The target is a plasmid stabilization protein from Actinomycetota.

Target sequence: MIIRFHPDVYKQLQQLPRSVFPAVLNQIIGLAQDSRPHGCKKLVGGGGNDWRVRVGEYRIVYEIDDEGQSVTVMRVAHRRDVYR

Starting binder sequence: MEYIAFIARLLDGSLMIAAMPKEKVEEKGEPFKTIVFEAKNARDARRKMEEIAKREGVDGIVYVKPYLNQ

Predicted starting complex, target first:
């Protein structure tokens, strides 16, 4: 699978603590191999095929395009800052 | 030490670049373009990332400064 990024994610990655950044990047790389890894959760109420995985206190929100064989990372945020 | 640079496409068509020490890569596969490079320290790695970004046409893209083993 191809991994693509929403433009907002650039700043979100820059804001990550250095102790967390490698784990987040490794998780994202892993989504190309398995877009529905253990612990993923499908998000409801969106217009698309949105999913979430956890990396420590952080969440990666991503969209799966099964037809196009791609994953788009939509948001990387601390659990406090993820939508609610 | 060896670093790996990742060049990825944003949805608006622009490119971003990030890097970390190669030893911190745990996952197999390369879903984006990667370039392995040698650097003496984090400052040297940042400078080389900037050179790679220019060479690879990361123009008009906001540079992502990754974790560089500080």
């Amino acid at each position: 699978m191809i991994i693509r990024f929403h433009p907002d994610v650039y700043k979100q990655l820059q804001q990550l603590p250095r102790s967390v950044f490698p784990a987040v990047l490794n998780q994202i790389i892993g989504l190309a191999q398995d877009s529905r890894p253990h612990g993923c959760k499908k998000l409801v109420g969106g217009g698309g095929n949105d999913w979430r995985v956890r990396v420590g206190e952080y969440r990666i929100v991503y969209e799966i395009d099964d037809e196009g064989q791609s994953v788009t990372v939509m948001r990387v945020a601390h659990r406090r800052d993820v939508y609610r | 030490m060896e670093y790996i640079a990742f060049i990825a496409r944003l949805l608006d068509g622009s490119l971003m670049i990030a890097a970390m020490p190669k030893e911190k890569v745990e996952e197999k596969g390369e879903p984006f373009k990667t370039i392995v490079f040698e650097a003496k320290n984090a400052r040297d790695a940042r400078r080389k990332m900037e050179e790679i970004a220019k060479r690879e046409g990361v123009d008009g893209i906001v540079y992502v400064k990754p974790y560089l083993n500080q």

All structures and binding effects described here are computed predictions, not measurements.

## Trial 1: L10W, D12F, E26H

With L10W, D12F and E26H, the binder badly underperforms the starting design in silico. Originally, its L10 rests against target F5 and P7, D12 meets P7, and E26 makes a backbone hydrogen bond to target N26. The variant has no reliable pose, so crowding by the two new aromatics at 10 and 12 is only a guess.

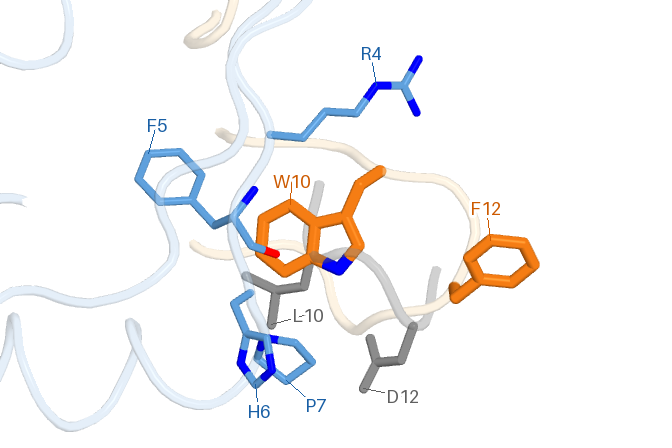
L10W and D12F overlaid on the earlier pose, with old side chains gray, new ones orange, and target R4, F5, H6 and P7 blue. These views use one predicted model apiece and draw its polar contacts as dashes; a bond that most other predictions lack is treated as absent in the text.

## Trial 2: P31I, Y67L

P31I and Y67L are expected to hurt considerably. In the binder's loops, P31 nestles against target I3, I29 and A32, while Y67 meets target R18 and F21. Both replacements are hydrophobic, so shape may be the problem, but the new placement is too uncertain to tell.

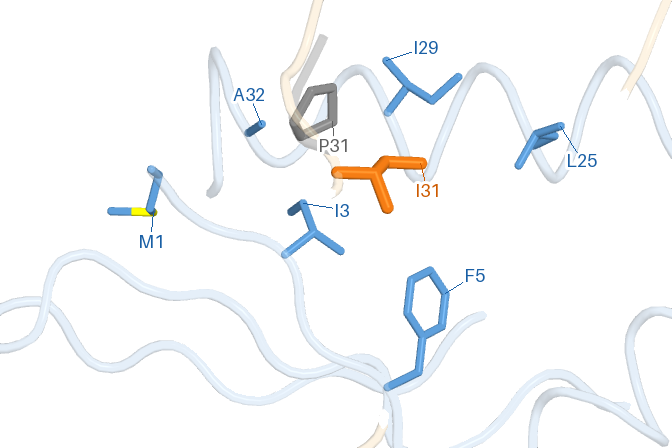
P31I near target I3, I29 and A32.

## Trial 3: L11Y, V25I

The pair L11Y and V25I underperforms sharply in silico. Binder L11 lies against target R4, H6 and T72 and shares a backbone hydrogen bond with F5, whereas binder V25 only grazes target N26. Tyrosine may fit poorly at 11, though no dependable complex emerges to show it.

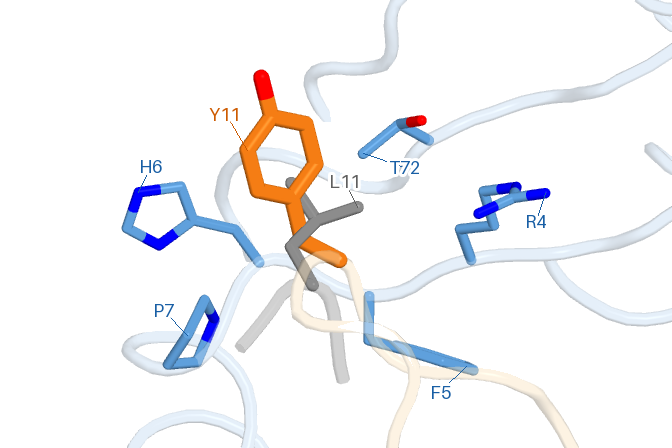
L11Y beside target R4, F5, H6 and T72.

## Trial 4: A8V, L10M, M20D

Combining A8V, L10M and M20D is expected to hurt greatly. Binder A8 and L10 cover target F5 from the first strand, and M20 reaches target P22 and L25 from the second. The variant cannot be placed reliably, perhaps because burying a charged aspartate against that nonpolar patch is costly.

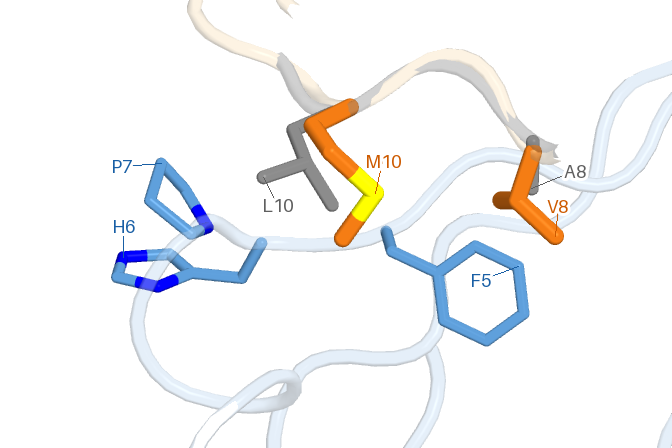
L10M and A8V overlaid on the earlier pose, near target F5, H6 and P7.

## Trial 5: L11F, V64E

L11F with V64E underperforms by a wide margin in silico. A ring replaces the leucine beside target R4 and H6, and a charge replaces a valine that only brushes target Q14. Without a credible pose, neither can be singled out.

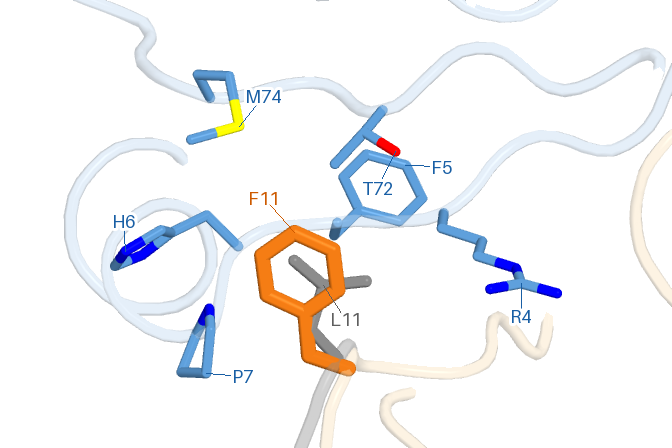
L11F near target R4, H6, T72 and M74.

## Trial 6: L10I, V64L

L10I and V64L are expected to hurt, though less severely than the earlier mutations. Even these conservative swaps leave the pose uncertain. Isoleucine branches closer to the backbone than leucine, which might disturb the fit against target F5 and P7. The starting binder remains the working design.

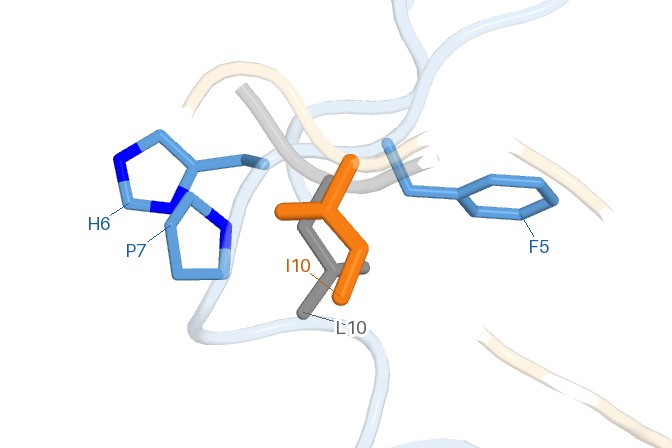
L10I beside target F5, H6 and P7.

## Trial 7: G60F, P66D

Together, G60F and P66D outperform the working design in silico. Neither loop position had a lasting target contact before. Now F60 lies against target Y10 and D66 against target R18, while binder V62 picks up target L13.

An aromatic pairing and a negative charge near arginine are both plausible gains, but this trial cannot separate them. Both mutations enter the working design.

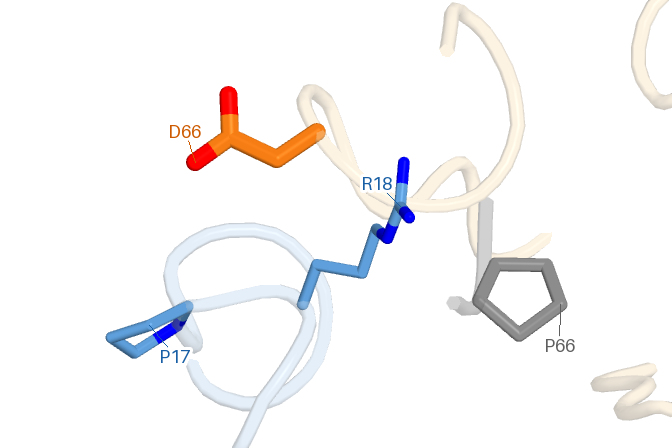
P66D near target P17 and R18, with the old binder overlaid on the new pose.

## Trial 8: V58A, D59E, K65Y

V58A, D59E and K65Y are expected to make little difference. Binder positions 58 and 59 still lack a stable target contact, and Y65 skims target Q14 as lysine did. Binder M20 gains target F21, while binder D12 loses target P7. The mutations are not kept.

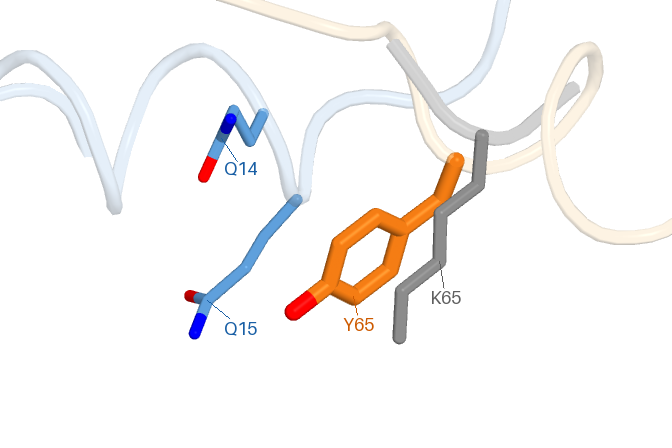
K65Y near target Q14 and Q15.

## Trial 9: L11N, F60Q

A variant carrying L11N and F60Q underperforms in silico. N11 keeps the backbone hydrogen bond with target F5 but gives up leucine's contacts with target R4, H6 and T72. Q60 still meets target Y10 and adds a hydrogen bond to it.

New contacts also appear at target P7 and R18. These gains apparently do not make up for replacing two hydrophobic side chains with amides.

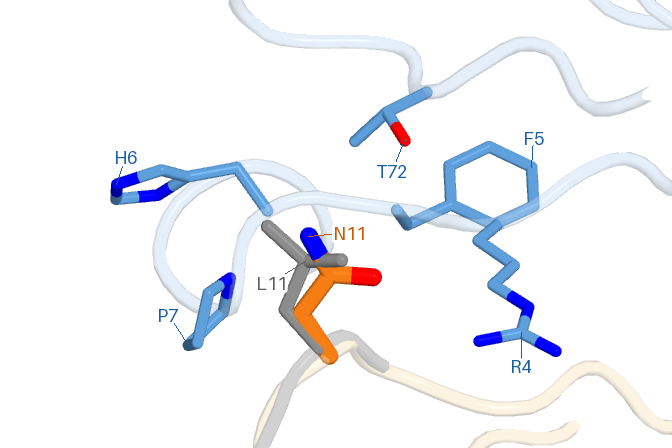
L11N beside target R4, F5, H6 and T72.

## Trial 10: L11N, A19R, V62W

L11N, A19R and V62W are expected to hurt severely. Binder V62 had fitted against target Y10, L13 and Q14, and A19 had just reached target F21. Tryptophan and arginine may be too large here, but the unresolved pose leaves the cause open.

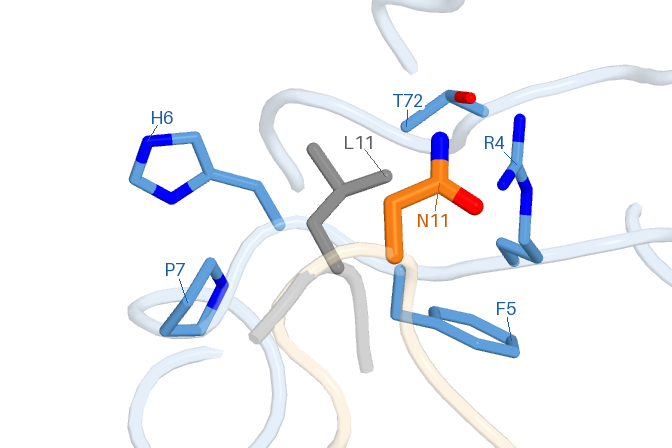
L11N overlaid on the earlier pose, near target R4, F5, H6 and T72.

## Trial 11: L11Y, Y67R

In silico, L11Y plus Y67R underperforms heavily. Binder Y67 had been lying against target R18 and P22, so arginine there could bring two positive charges together. No trustworthy pose results, and L11Y, also present in trial 3, is an equally plausible culprit.

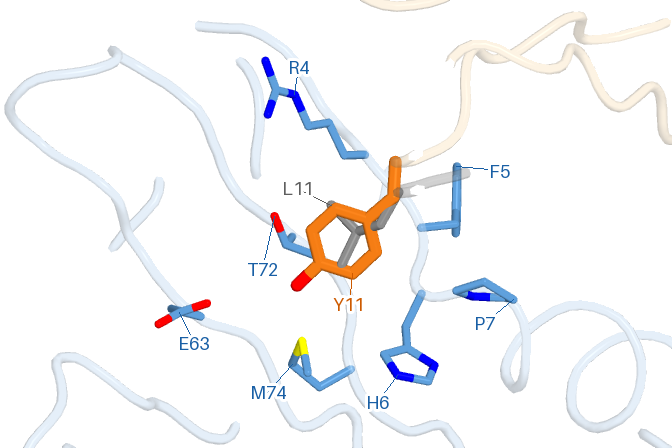
L11Y near target R4, H6, E63, T72 and M74.

## Trial 12: L11T, P31I, F32V

The trio L11T, P31I and F32V roughly matches the working design in silico. T11 retains only the backbone hydrogen bond with target F5, I31 touches only target I29, and V32 loses phenylalanine's hold on target I3, F5 and I29.

The contacts do not explain why these losses cost so little. The working design stays as it is.

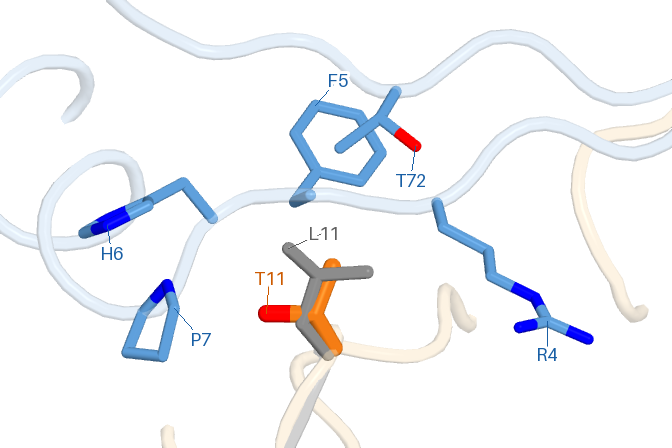
L11T beside target R4, F5, H6 and T72.

## Trial 13: A8R, M20L, V25I

A8R, M20L and V25I are expected to hurt a great deal. The most drastic change puts a long, charged side chain where alanine sat against target F5. That may disrupt the fit, but with no settled pose, the milder swaps near target P22, L25 and N26 cannot be cleared.

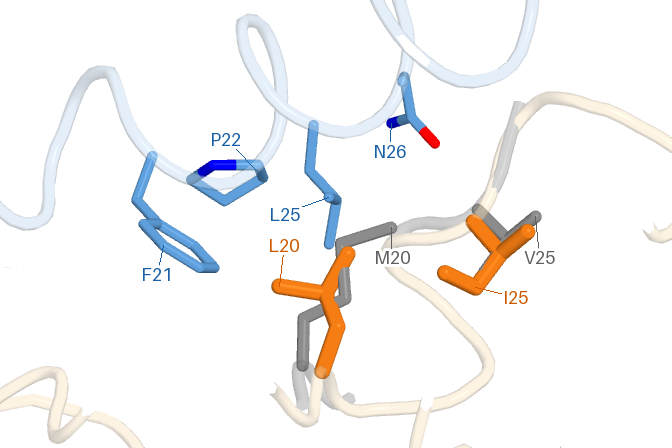
M20L and V25I near target F21, P22, L25 and N26.

## Trial 14: A18R, P31A, F60A

With A18R, P31A and F60A, the binder greatly underperforms in silico. The alanines shrink residues that met target I3, I29, A32 and Y10, while arginine adds bulk and charge near target F21. Any of these could explain why the variant finds no convincing pose.

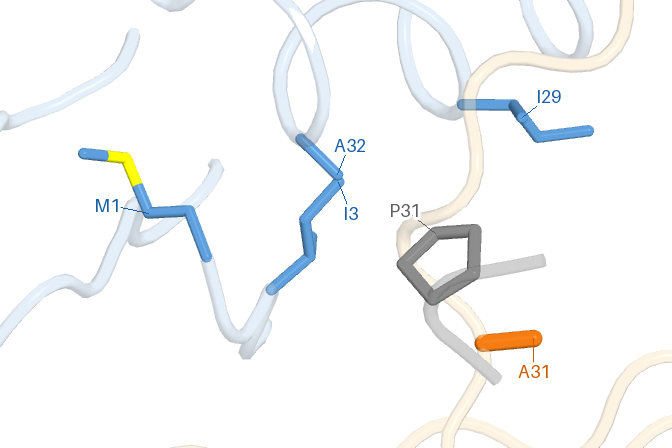
P31A overlaid on the earlier pose, near target M1, I3, I29 and A32.

## Trial 15: L11F, V25T, G29N

Introducing L11F, V25T and G29N is expected to hurt substantially. F11 keeps leucine's contacts and adds target P7, so a ring can be accommodated here. Elsewhere, T25 and N29 lose faint contacts with target N26 and Q33, respectively, and binder E27 comes away from target N26, I29 and G30. The damage may therefore lie in that loop.

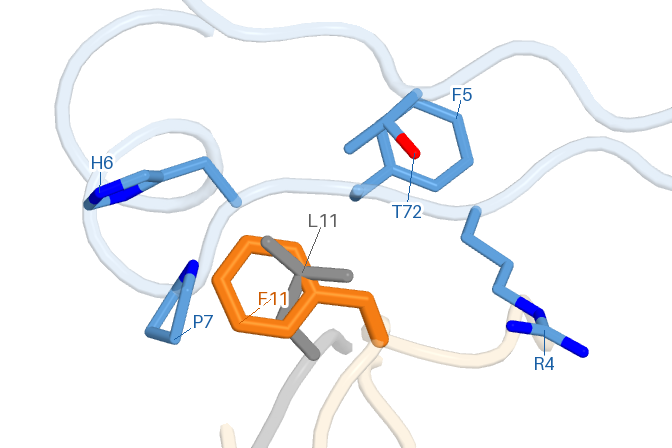
L11F beside target R4, H6, P7 and T72.

## Trial 16: M20I, E50K, K65Y

M20I, E50K and K65Y together far outperform the working design in silico. I20 keeps methionine's contacts with target P22 and L25, and Y65 now also rests on P22. K50, in the binder's helix, has no lasting target contact. Binder L10 gains target P7 and Y10, and L11 adds packing against target F5, although binder R9 loses its backbone hydrogen bond with F5, and K24 and E27 each lose a contact.

Aromatic rings stack well on proline, but K65Y brought no evident gain in trial 8, so any benefit probably depends on its companions. All three mutations are carried forward.

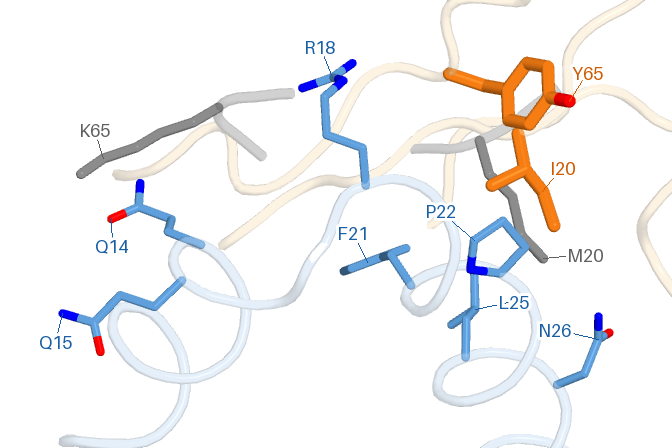
M20I and K65Y near target Q14, R18, F21, P22 and L25.

## Trial 17: F60G, Y65K

Restoring two starting residues with F60G and Y65K is expected to hurt badly. G60 loses target Y10, and K65 leaves target P22 for a glancing contact with R18. Binder Y63 also loses its contacts with target R18 and P22, including a hydrogen bond to the R18 backbone. At least one of the two removed rings seems to help hold this loop on the target.

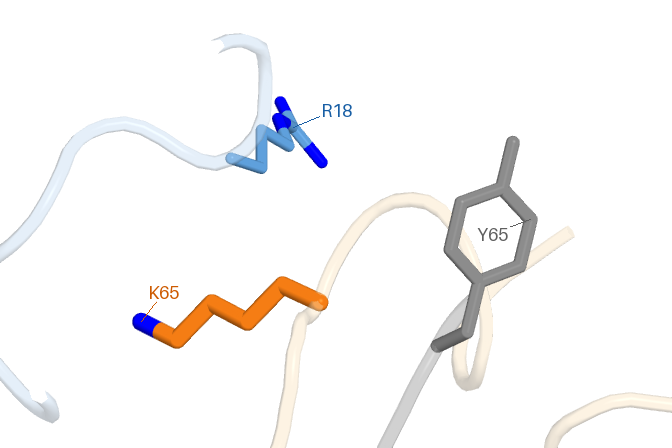
Y65K near target R18, with the old binder overlaid on the new pose.

## Trial 18: R9K, E26D

R9K paired with E26D underperforms in silico. Both preserve charge. K9 grazes target F5, where arginine grazed both R4 and F5, and D26 keeps the backbone hydrogen bond and packing with target N26. Such small contact changes offer no clear explanation, and neither mutation is kept.

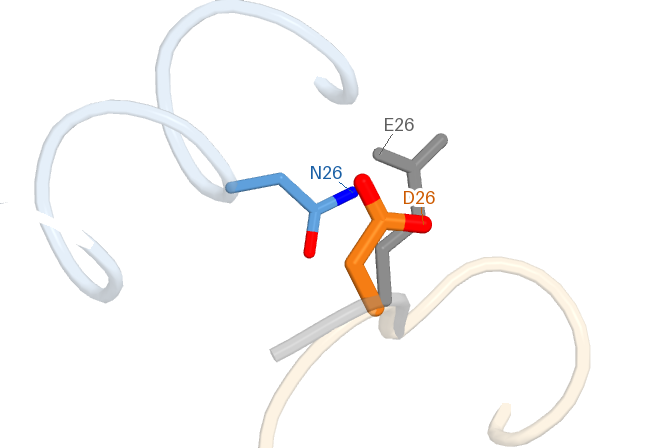
E26D beside target N26.

## The final design

The best design is the one from trial 16. It carries M20I, E50K, G60F, K65Y and P66D, far outperforms the start in silico, and has a confidently predicted interface.

Final binder sequence: MEYIAFIARLLDGSLMIAAIPKEKVEEKGEPFKTIVFEAKNARDARRKMKEIAKREGVDFIVYVYDYLNQ

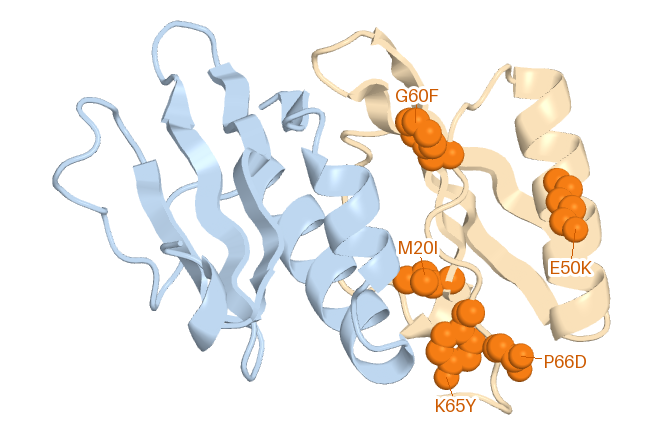
The final complex, with the target pale blue, the binder pale orange, and side chains that differ from the start as orange spheres.

## What this target wants from a binder

The predictions favor hydrophobic coverage from the binder's strands: A8, L10 and M16 around target F5, A18 at target F21, and F6 and I20 around target L25. Binder L11 adds a backbone hydrogen bond with target F5, and K24, E26 and E27 hold a loop against target N26, I29 and G30. Binder P31 and F32 cover target I3 and I29, although one combination replaces both, along with L11, at little predicted cost.

The clearest preference is in the binder loop from 60 to 66. The favored arrangement has an aromatic at 60 against target Y10, a compact valine at 62, tyrosines at 63 and 65 around target P22, and hydrogen bonds to target Q14 and R18. D66 accompanies these, but its contact with R18 is not among those of the final interface.

The predictions disfavor combinations that put charges at binder strand positions 8 and 18 to 20, place bulky aromatics at 10, 11 or 62, or remove the ring at 60. Because every trial changes several residues, these preferences are inferred from combinations, and even conservative swaps can weaken predicted binding.